The surface that the binder covered was built mostly from helices and the loops between them, with hydrophobic side chains interspersed among charged ones. It belonged to a TetR family transcriptional regulator from Actinomycetes.

Target sequence: MSSTTRDRILDALEGVLIERGPSAVTLESVAAAAGVSKGGLLYHFPSKGAMMTGLVRRLAERAEQEFAAARDSPEGVARFFLRTSVPGTVAEAELYWSVIAALRSKEGVPPEAAELIGRMFEQWSRLLHEELGDPVLAETIRLVGDGLYLSAIAGLPQPDPRLLERVLDRLTARADAARSSGGAGDGSEGAWA

The starting design was a 63-residue minibinder with two helices and two intervening strands: SAEEELTSAMKMYRLLRENPDADEVEFGGRTYELSEENRRRLMRFLRILMIILIFKILIEESS

Predicted complex (target, then binder):
Amino acid sequence: MSSTTRDRILDALEGVLIERGPSAVTLESVAAAAGVSKGGLLYHFPSKGAMMTGLVRRLAERAEQEFAAARDSPEGVARFFLRTSVPGTVAEAELYWSVIAALRSKEGVPPEAAELIGRMFEQWSRLLHEELGDPVLAETIRLVGDGLYLSAIAGLPQPDPRLLERVLDRLTARADAARSSGGAGDGSEGAWA
Amino acid sequence: SAEEELTSAMKMYRLLRENPDADEVEFGGRTYELSEENRRRLMRFLRILMIILIFKILIEESS
């Protein structure tokens, strides 16, 4: 996606949020930062809430770019998904935990956020089903990847690294086999795990 | 606060987005190595966190 006026306004919004905080966000301050008139900004975003929601939608659009990268990946969606869902090292898992601890997020997830985040996680399931054709294998891979990713974020104990490697090897071997047979064929049989 | 948390998450997200070749990030006085893979995971994590925080702020402002 190339830069658009909408994107320039959202970039300016990010700048105001980072440099001055959410309380400084007004139509006036963002329009000034974006170099557009207030009328030009209102054409795209009629309120502060609309700008903030637009930022959320752009974050979701960036997730779509990752889904596209996975779909186009020569290794396939399953390997891409597992490789990018599982922390590569203990140090990496510690980074996630350190970021969470520093941010001190305590309340529950708002319903609108939960819905959007749920759709982003569901999109991985859809990509896996499309590639593999075997719904049980696709759901198995999705659950393993999601489980490992969310467990690392939540600070839960990670599995034994040697056992995890064996789990991932089995899943990726099954996924490779399903990709080779065309995904749409007899892959619904679930001849694995 | 949700506001301070959002600012911090956005700073890290922008830093990573604007420096695609960075091979490390500093946080809390420690340096963490970045690969293409863990950059993707970290940015994915930050997007989720920012979505949660933005909606928390929106709900607070609408009440």
């Amino acid at each position: 996606m190339s830069s658009t006026t909408r994107d320039r306004i959202l970039d300016a919004l990010e700048g105001v949020l980072i440099e001055r905080g959410p309380s400084a966000v007004t139509l006036e301050s963002v329009a000034a930062a974006a170099g557009v008139s207030k009328g030009g900004l209102l054409y795209h975003f009629p309120s502060k809430g609309a700008m903030m929601t637009g930022l959320v939608r752009r974050l979701a659009e960036r997730a779509e770019q990752e889904f596209a990268a996975a779909r186009d990946s020569p290794e396939g969606v399953a390997r891409f998904f597992l490789r990018t869902s599982v922390p590569g090292t203990v140090a990496e898992a510690e980074l996630y935990w350190s970021v969470i601890a520093a941010l001190r997020s305590k309340e529950g997830v708002p319903p609108e956020a939960a819905e959007l985040i749920g759709r982003m996680f569901e999109q991985w399931s859809r990509l896996l089903h499309e590639e593999l054709g075997d719904p049980v294998l696709a759901e198995t891979i999705r659950l393993v990847g999601d489980g490992l990713y969310l467990s690392a974020i939540a600070g839960l104990p990670q599995p034994d690294p040697r056992l995890l490697e064996r789990v991932l090897d089995r899943l990726t071997a099954r996924a490779d086999a399903a990709r080779s047979s065309g995904g749409a064929g007899d892959g619904s049989e679930g001849a694995w795990a | 606060s949700a506001e301070e948390e959002l600012t911090s998450a956005m700073k890290m997200y922008r830093l990573l987005r604007e420096n695609p070749d960075a091979d490390e990030v500093e946080f809390g006085g420690r340096t963490y190595e970045l690969s293409e893979e863990n950059r993707r995971r970290l940015m994915r994590f930050l997007r989720i966190l920012m979505i949660i925080l933005i909606f928390k702020i929106l709900i607070e402002e609408s009440s």

All structures were computed rather than measured, as was each verdict on whether a mutation strengthened, weakened or preserved binding. Every mutant was made from, and compared with, the best design so far, called the parent.

In terms of predicted binding, I48K+I52H was a large step backward. Both isoleucines lay on the binder's second helix, I48 against target I117 and F121, and I52 against target V109 and I117. The lysine stayed among hydrophobic neighbours, where its charge was probably costly, while the histidine lost target I117.

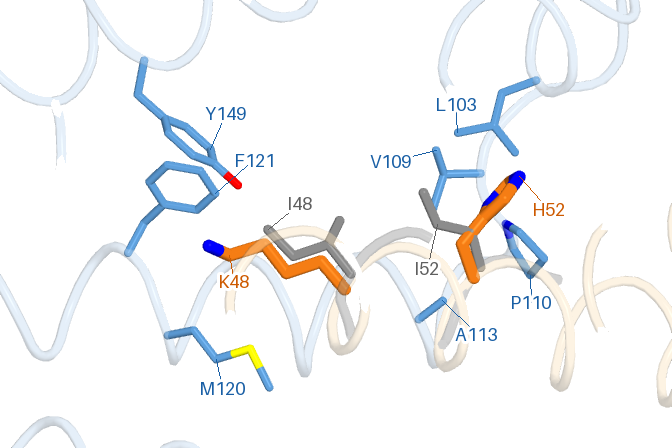
I48K+I52H near target V109, M120 and F121, with old side chains in gray, new ones in orange and target residues in blue. Dashes in these pictures mark polar contacts in a single prediction; the text follows the consensus of the predictions, so the two can differ.

The I52G mutant was predicted to associate less readily than the parent. Glycine only grazed target P110, A113 and I117. Removing the side chain likely left a hydrophobic space unfilled, and glycine also tends to destabilize helices.

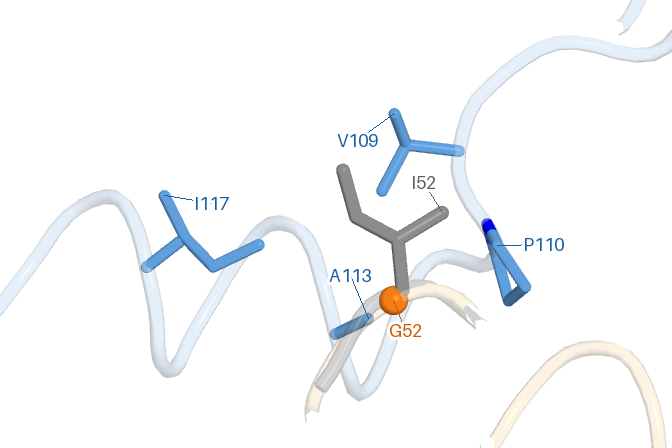
I52G with target V109, P110, A113 and I117.

After F55V, the modelled interface was plausibly as stable as before, and the parent was retained. Further along the second helix, valine preserved the contacts with target P110 and A113 but not those with V56 and E112. The ring's extra reach apparently added little.

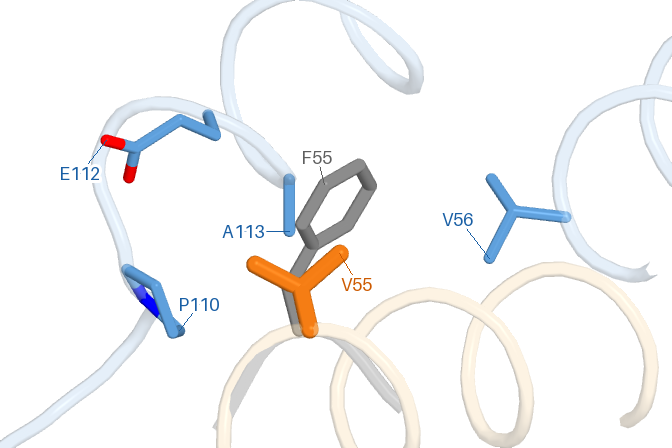
F55V with target V56, P110, E112 and A113.

Y13V+I51E+L58N was expected to impair binding severely. In the parent, binder Y13 lay against target L59, binder L58 against target G49 and M52, and binder I51 among target V56, A113, L116, I117 and M120. The mutant could not be placed reliably on the target. A carboxylate in that hydrophobic cluster was a likely cause, although none of the mutations was tested alone.

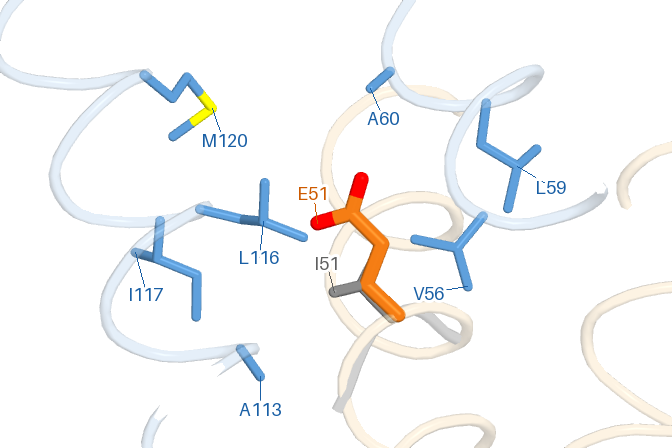
The I51E site with target V56, A113, L116, I117 and M120.

Applied to this binder, M43R was predicted to be beneficial, and the mutant became the parent. Neither side chain at this second-helix position held a persistent contact with the target. Elsewhere, binder K56 gained a hydrogen bond to target S105 while some packing disappeared, so the contacts offered no clear explanation.

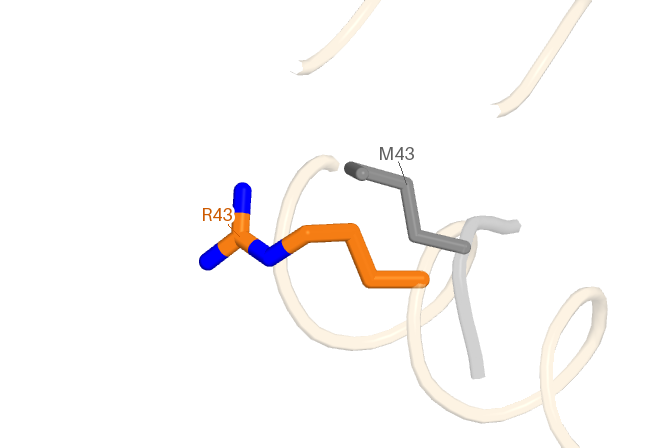
M43R, with no target residue near enough to be drawn.

With L6W+I52V, computed binding went down. Binder I52 had rested against target L103 and I117 in this parent, whereas the shorter valine made only glancing contacts. The tryptophan found no lasting partner, and its first-helix neighbour T7 lost a hydrogen bond to the backbone of target L17. Either mutation could have been responsible.

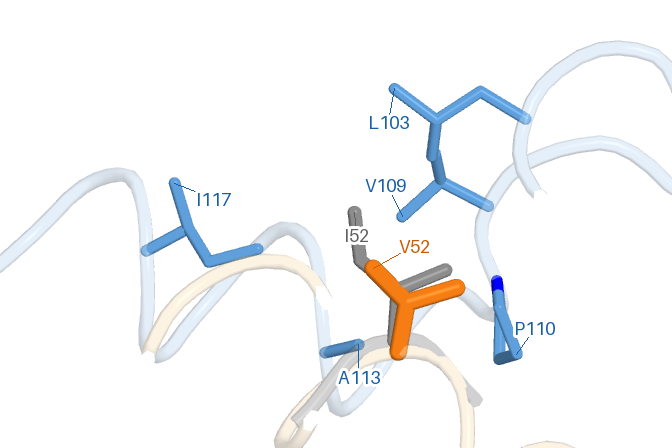
I52V with target L103, V109, P110, A113 and I117.

For predicted binding, S62F was a step backward. Near the binder's C terminus, phenylalanine reached target G49, where serine had made no stable contact. The added contact did not explain the loss, though a large hydrophobic ring may have been poorly buried there.

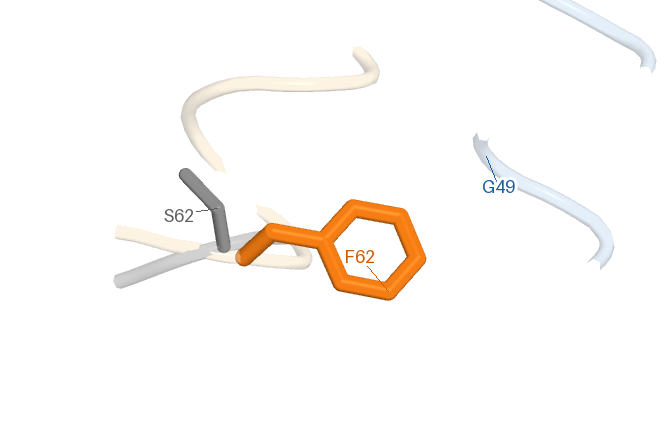
S62F with target G49.

The M12F+R30H+R47I mutant was predicted to associate more readily and became the parent. Binder F12, on the first helix, gained packing against target L95. On the second strand, H30 replaced a salt bridge to target E94 with a hydrogen bond and touched target A91. Binder I47 lay against target L59, R62 and A63, and the salt bridge to target E66 passed from binder R47 and R44 to R43. Packing and charge pairing may have been better divided this way, but no single mutation could be credited.

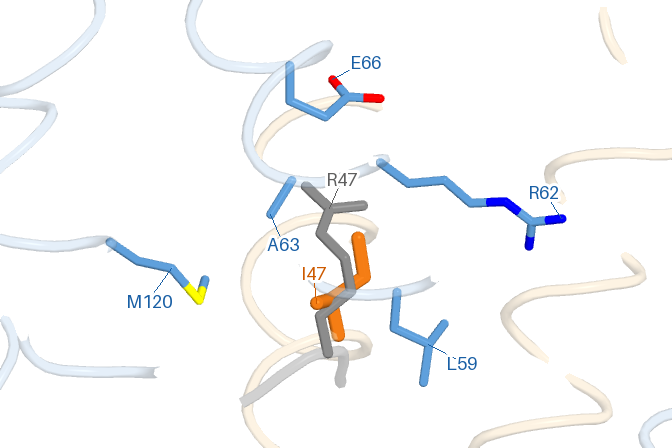
R47I with target L59, R62, A63 and E66.

After K11E+R17P+K56L, the modelled interface was plausibly less stable. Binder E11 kept little of the lysine's packing against target I18, and binder P17 lost the salt bridge to target E14, besides possibly straining the first helix. Binder L56 still touched target P110 but could not retain the hydrogen bond to S105. Each loss may have contributed.

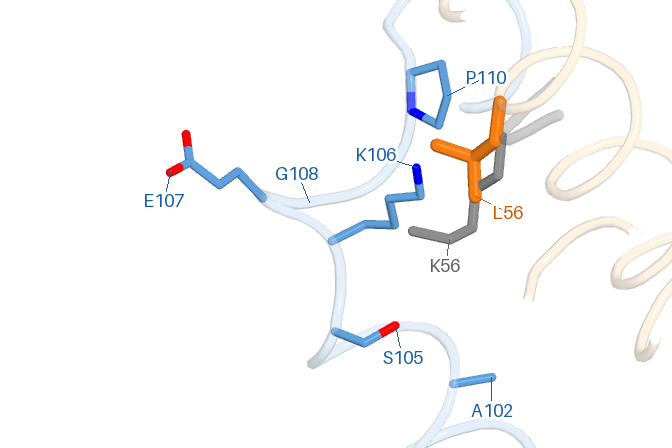
K56L with target S105, K106, E107 and P110.

R40H probably improved binding, according to the prediction, and was carried forward. On the second helix, histidine kept the arginine's packing against target F80 and added a hydrogen bond to target E66. A compact polar ring seemed to suit a site with both aromatic and acidic neighbours. Binder R44 also gained a hydrogen bond to target S85.

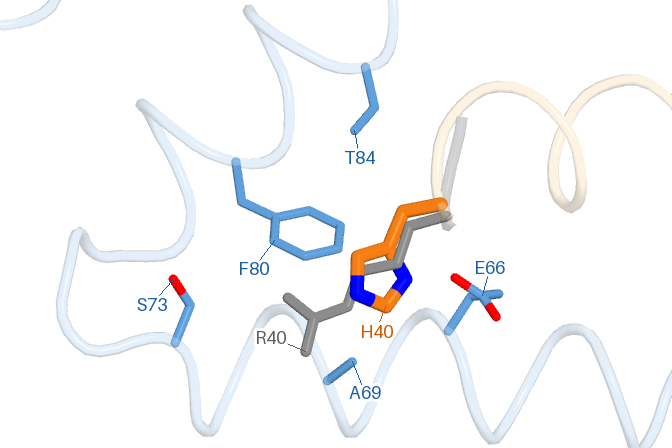
R40H with target E66, F80 and T84.

Applied to this new parent, S62F was predicted to be detrimental. The ring again met target G49, while binder R44 lost its hydrogen bond to target S85 and gained one to the backbone of T84. The cause remained unclear, but the result now held in two backgrounds.

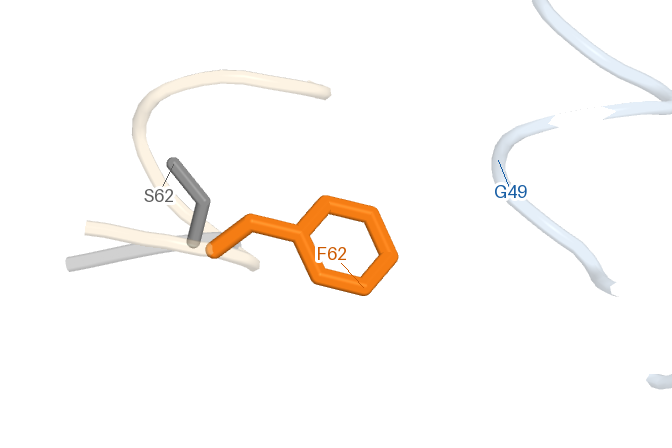
S62F beside target G49.

R17Y+I59E lowered predicted binding. Binder Y17 gave up the salt bridge to target E14 and lay against target M1 instead. Late in the second helix, binder E59 still touched target P110 but brought its negative charge close to target E112. Both a lost attraction and a new repulsion were plausible causes.

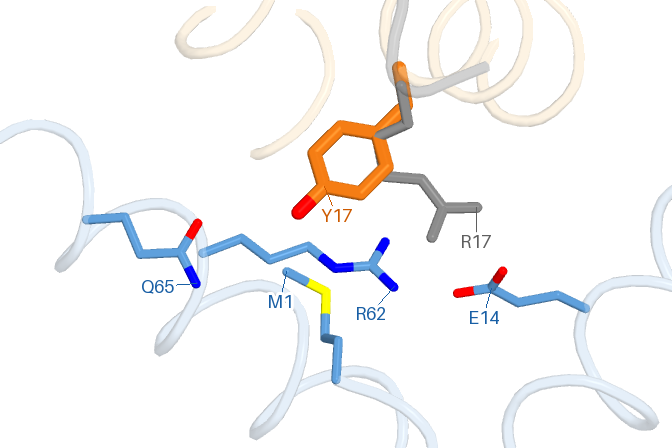
R17Y with target M1, E14 and R62.

In terms of computed binding, L6N+K11L+R41Q was a major setback, and no reliable bound arrangement emerged. In the parent, R41 on the binder's second helix had formed a salt bridge with target E92 and hydrogen bonds to the backbone of target R83 and V86. Shorter, neutral glutamine could hardly have done all this. However, binder K11 had touched target I18, and binder L6 had brushed target L17 and P22, so the blame could not be assigned.

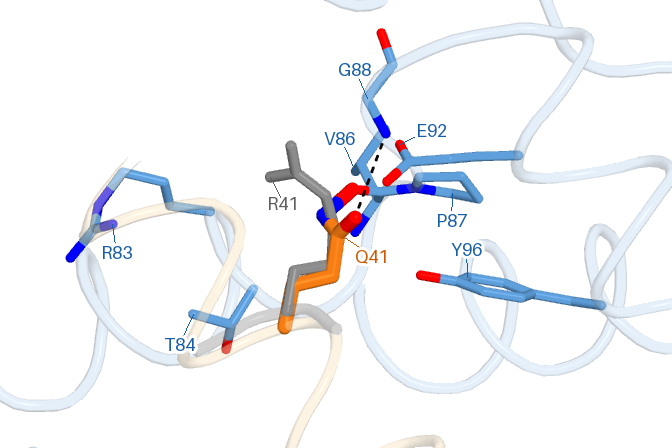
The R41Q site with target R83, V86, P87 and E92.

The E5A+M50L mutant was expected to associate more readily, and it became the parent. On the first helix, binder E5 had only skimmed target S98, A101 and A102, whereas alanine settled against target V99. Binder L50 kept the methionine's contact with target L59, and binder M10 and Y13 gained packing against target L55 and L59, respectively. A small nonpolar residue may have helped the first helix seat itself, although the two mutations were not separated.

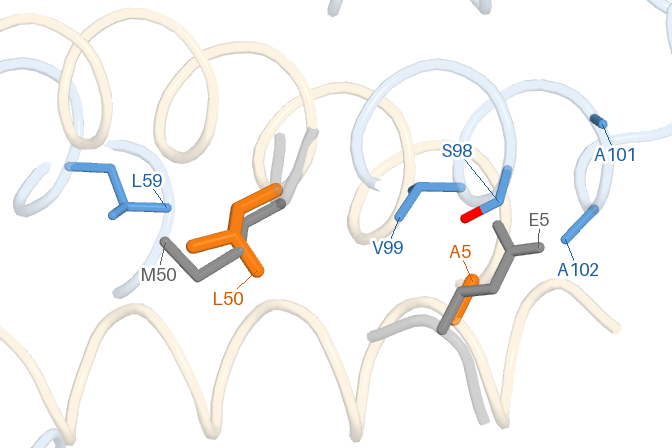
E5A+M50L with target L59, S98, V99 and A102.

The computed interface after E3R was plausibly as stable as before, and the mutation was not kept. Near the binder's N terminus, both side chains lay against target P22, a contact apparently indifferent to the sign of the charge.

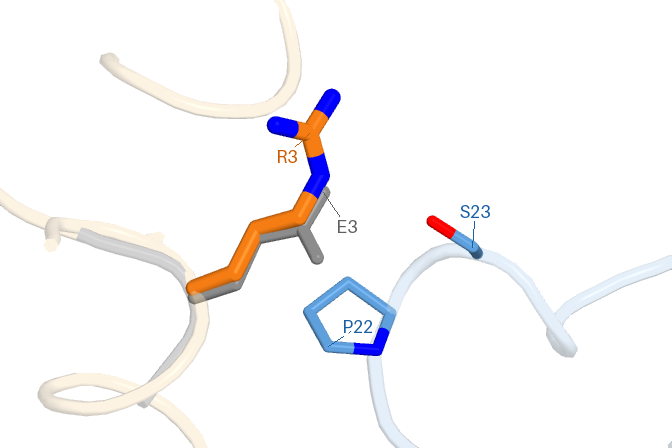
E3R with target P22 and S23.

Y32I+K56Y probably made no difference to modelled binding, and the parent stayed. On the second strand, binder I32 lost most of the tyrosine's packing against target A91 and E92. Binder Y56 kept target L103 but lost P110, the salt bridge to E107 and the hydrogen bond to the backbone of G108. These interactions seemed dispensable, unless the mutations offset each other.

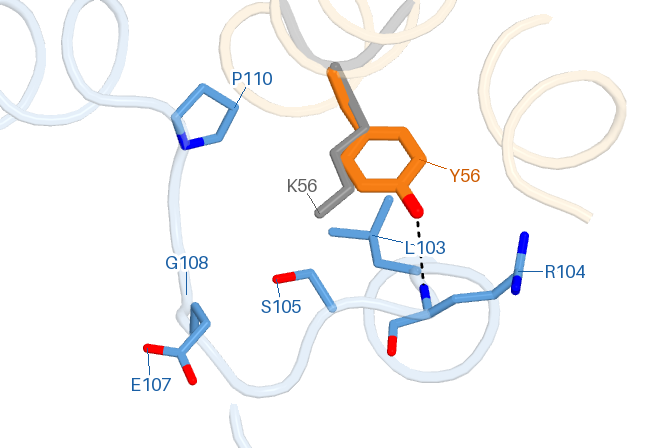
K56Y with target L103, E107, G108 and P110.

In this binder, I59V was predicted to be neutral and was not adopted. Valine met target P110 just as isoleucine had, suggesting that the smaller hydrophobic side chain sufficed.

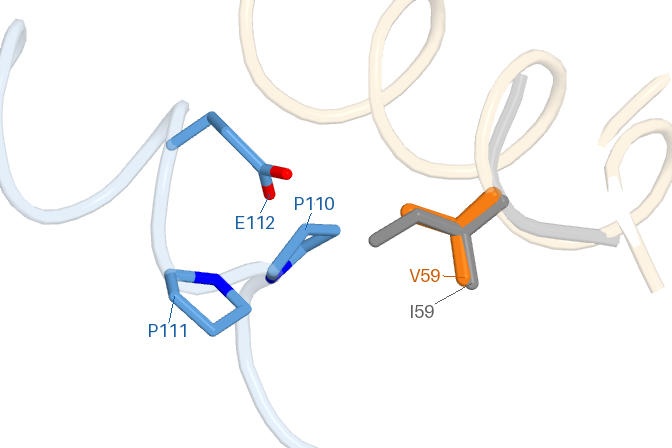
I59V with target P110, P111 and E112.

With M10Q+R44L, predicted binding fell sharply and the binder shifted on the target. Binder R44 had packed against target F81, T84 and W124 while hydrogen bonding to T84, S85 and the backbone of F81. Leucine, whose side chain cannot form such bonds, lay against target A63, E66 and F67 instead. Binder Q10 gained hydrogen bonds to the target backbone but lost the methionine's packing against target E14 and L55. Loss of the arginine's network was a likely cause, though not an isolated one.

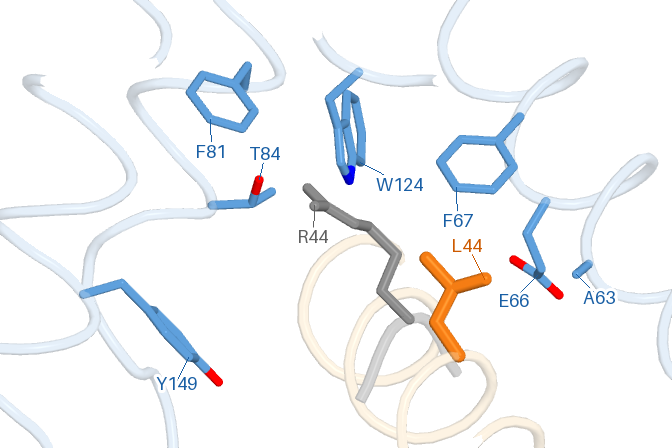
R44L with target A63, E66, F67, F81, T84 and W124.

The best design overall therefore carried E5A+M12F+R30H+R40H+M43R+R47I+M50L. It was predicted to bind far better than the starting design, and its interface was modelled with confidence.

Final sequence: SAEEALTSAMKFYRLLRENPDADEVEFGGHTYELSEENRHRLRRFLIILLIILIFKILIEESS

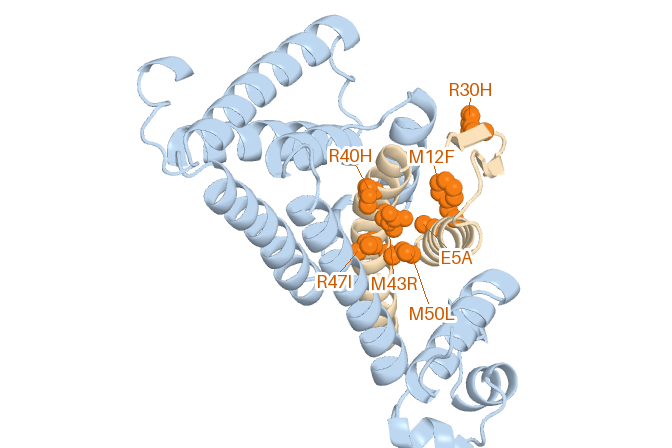
The final complex, with the target in pale blue, the binder in pale orange and side chains that differ from the start as orange spheres.

The predictions favored a binder whose second helix laid hydrophobic side chains along target V56, L59, A113, I117 and M120. Isoleucines at binder positions 48, 51 and 52 appeared central, flanked by I47 and L50, while valine sufficed at 55 or 59. Earlier in that helix, the favored design used polar partners: binder R41 for target E92, binder R44 for target F81, T84 and S85, and binder H40 and R43 for target E66. On the first helix, it placed A5 and F12 against target V99 and L95 and kept binder R17 opposite target E14. Of the gains, only M43R and R40H were tested alone.

The predictions disfavored a smaller residue at binder position 52 and phenylalanine at 62. On the less direct evidence of combined mutations, they also argued against charges at binder positions 48 and 51, an acid at 59 beside target E112, and removal of the binder's arginines at 17, 41 and 44.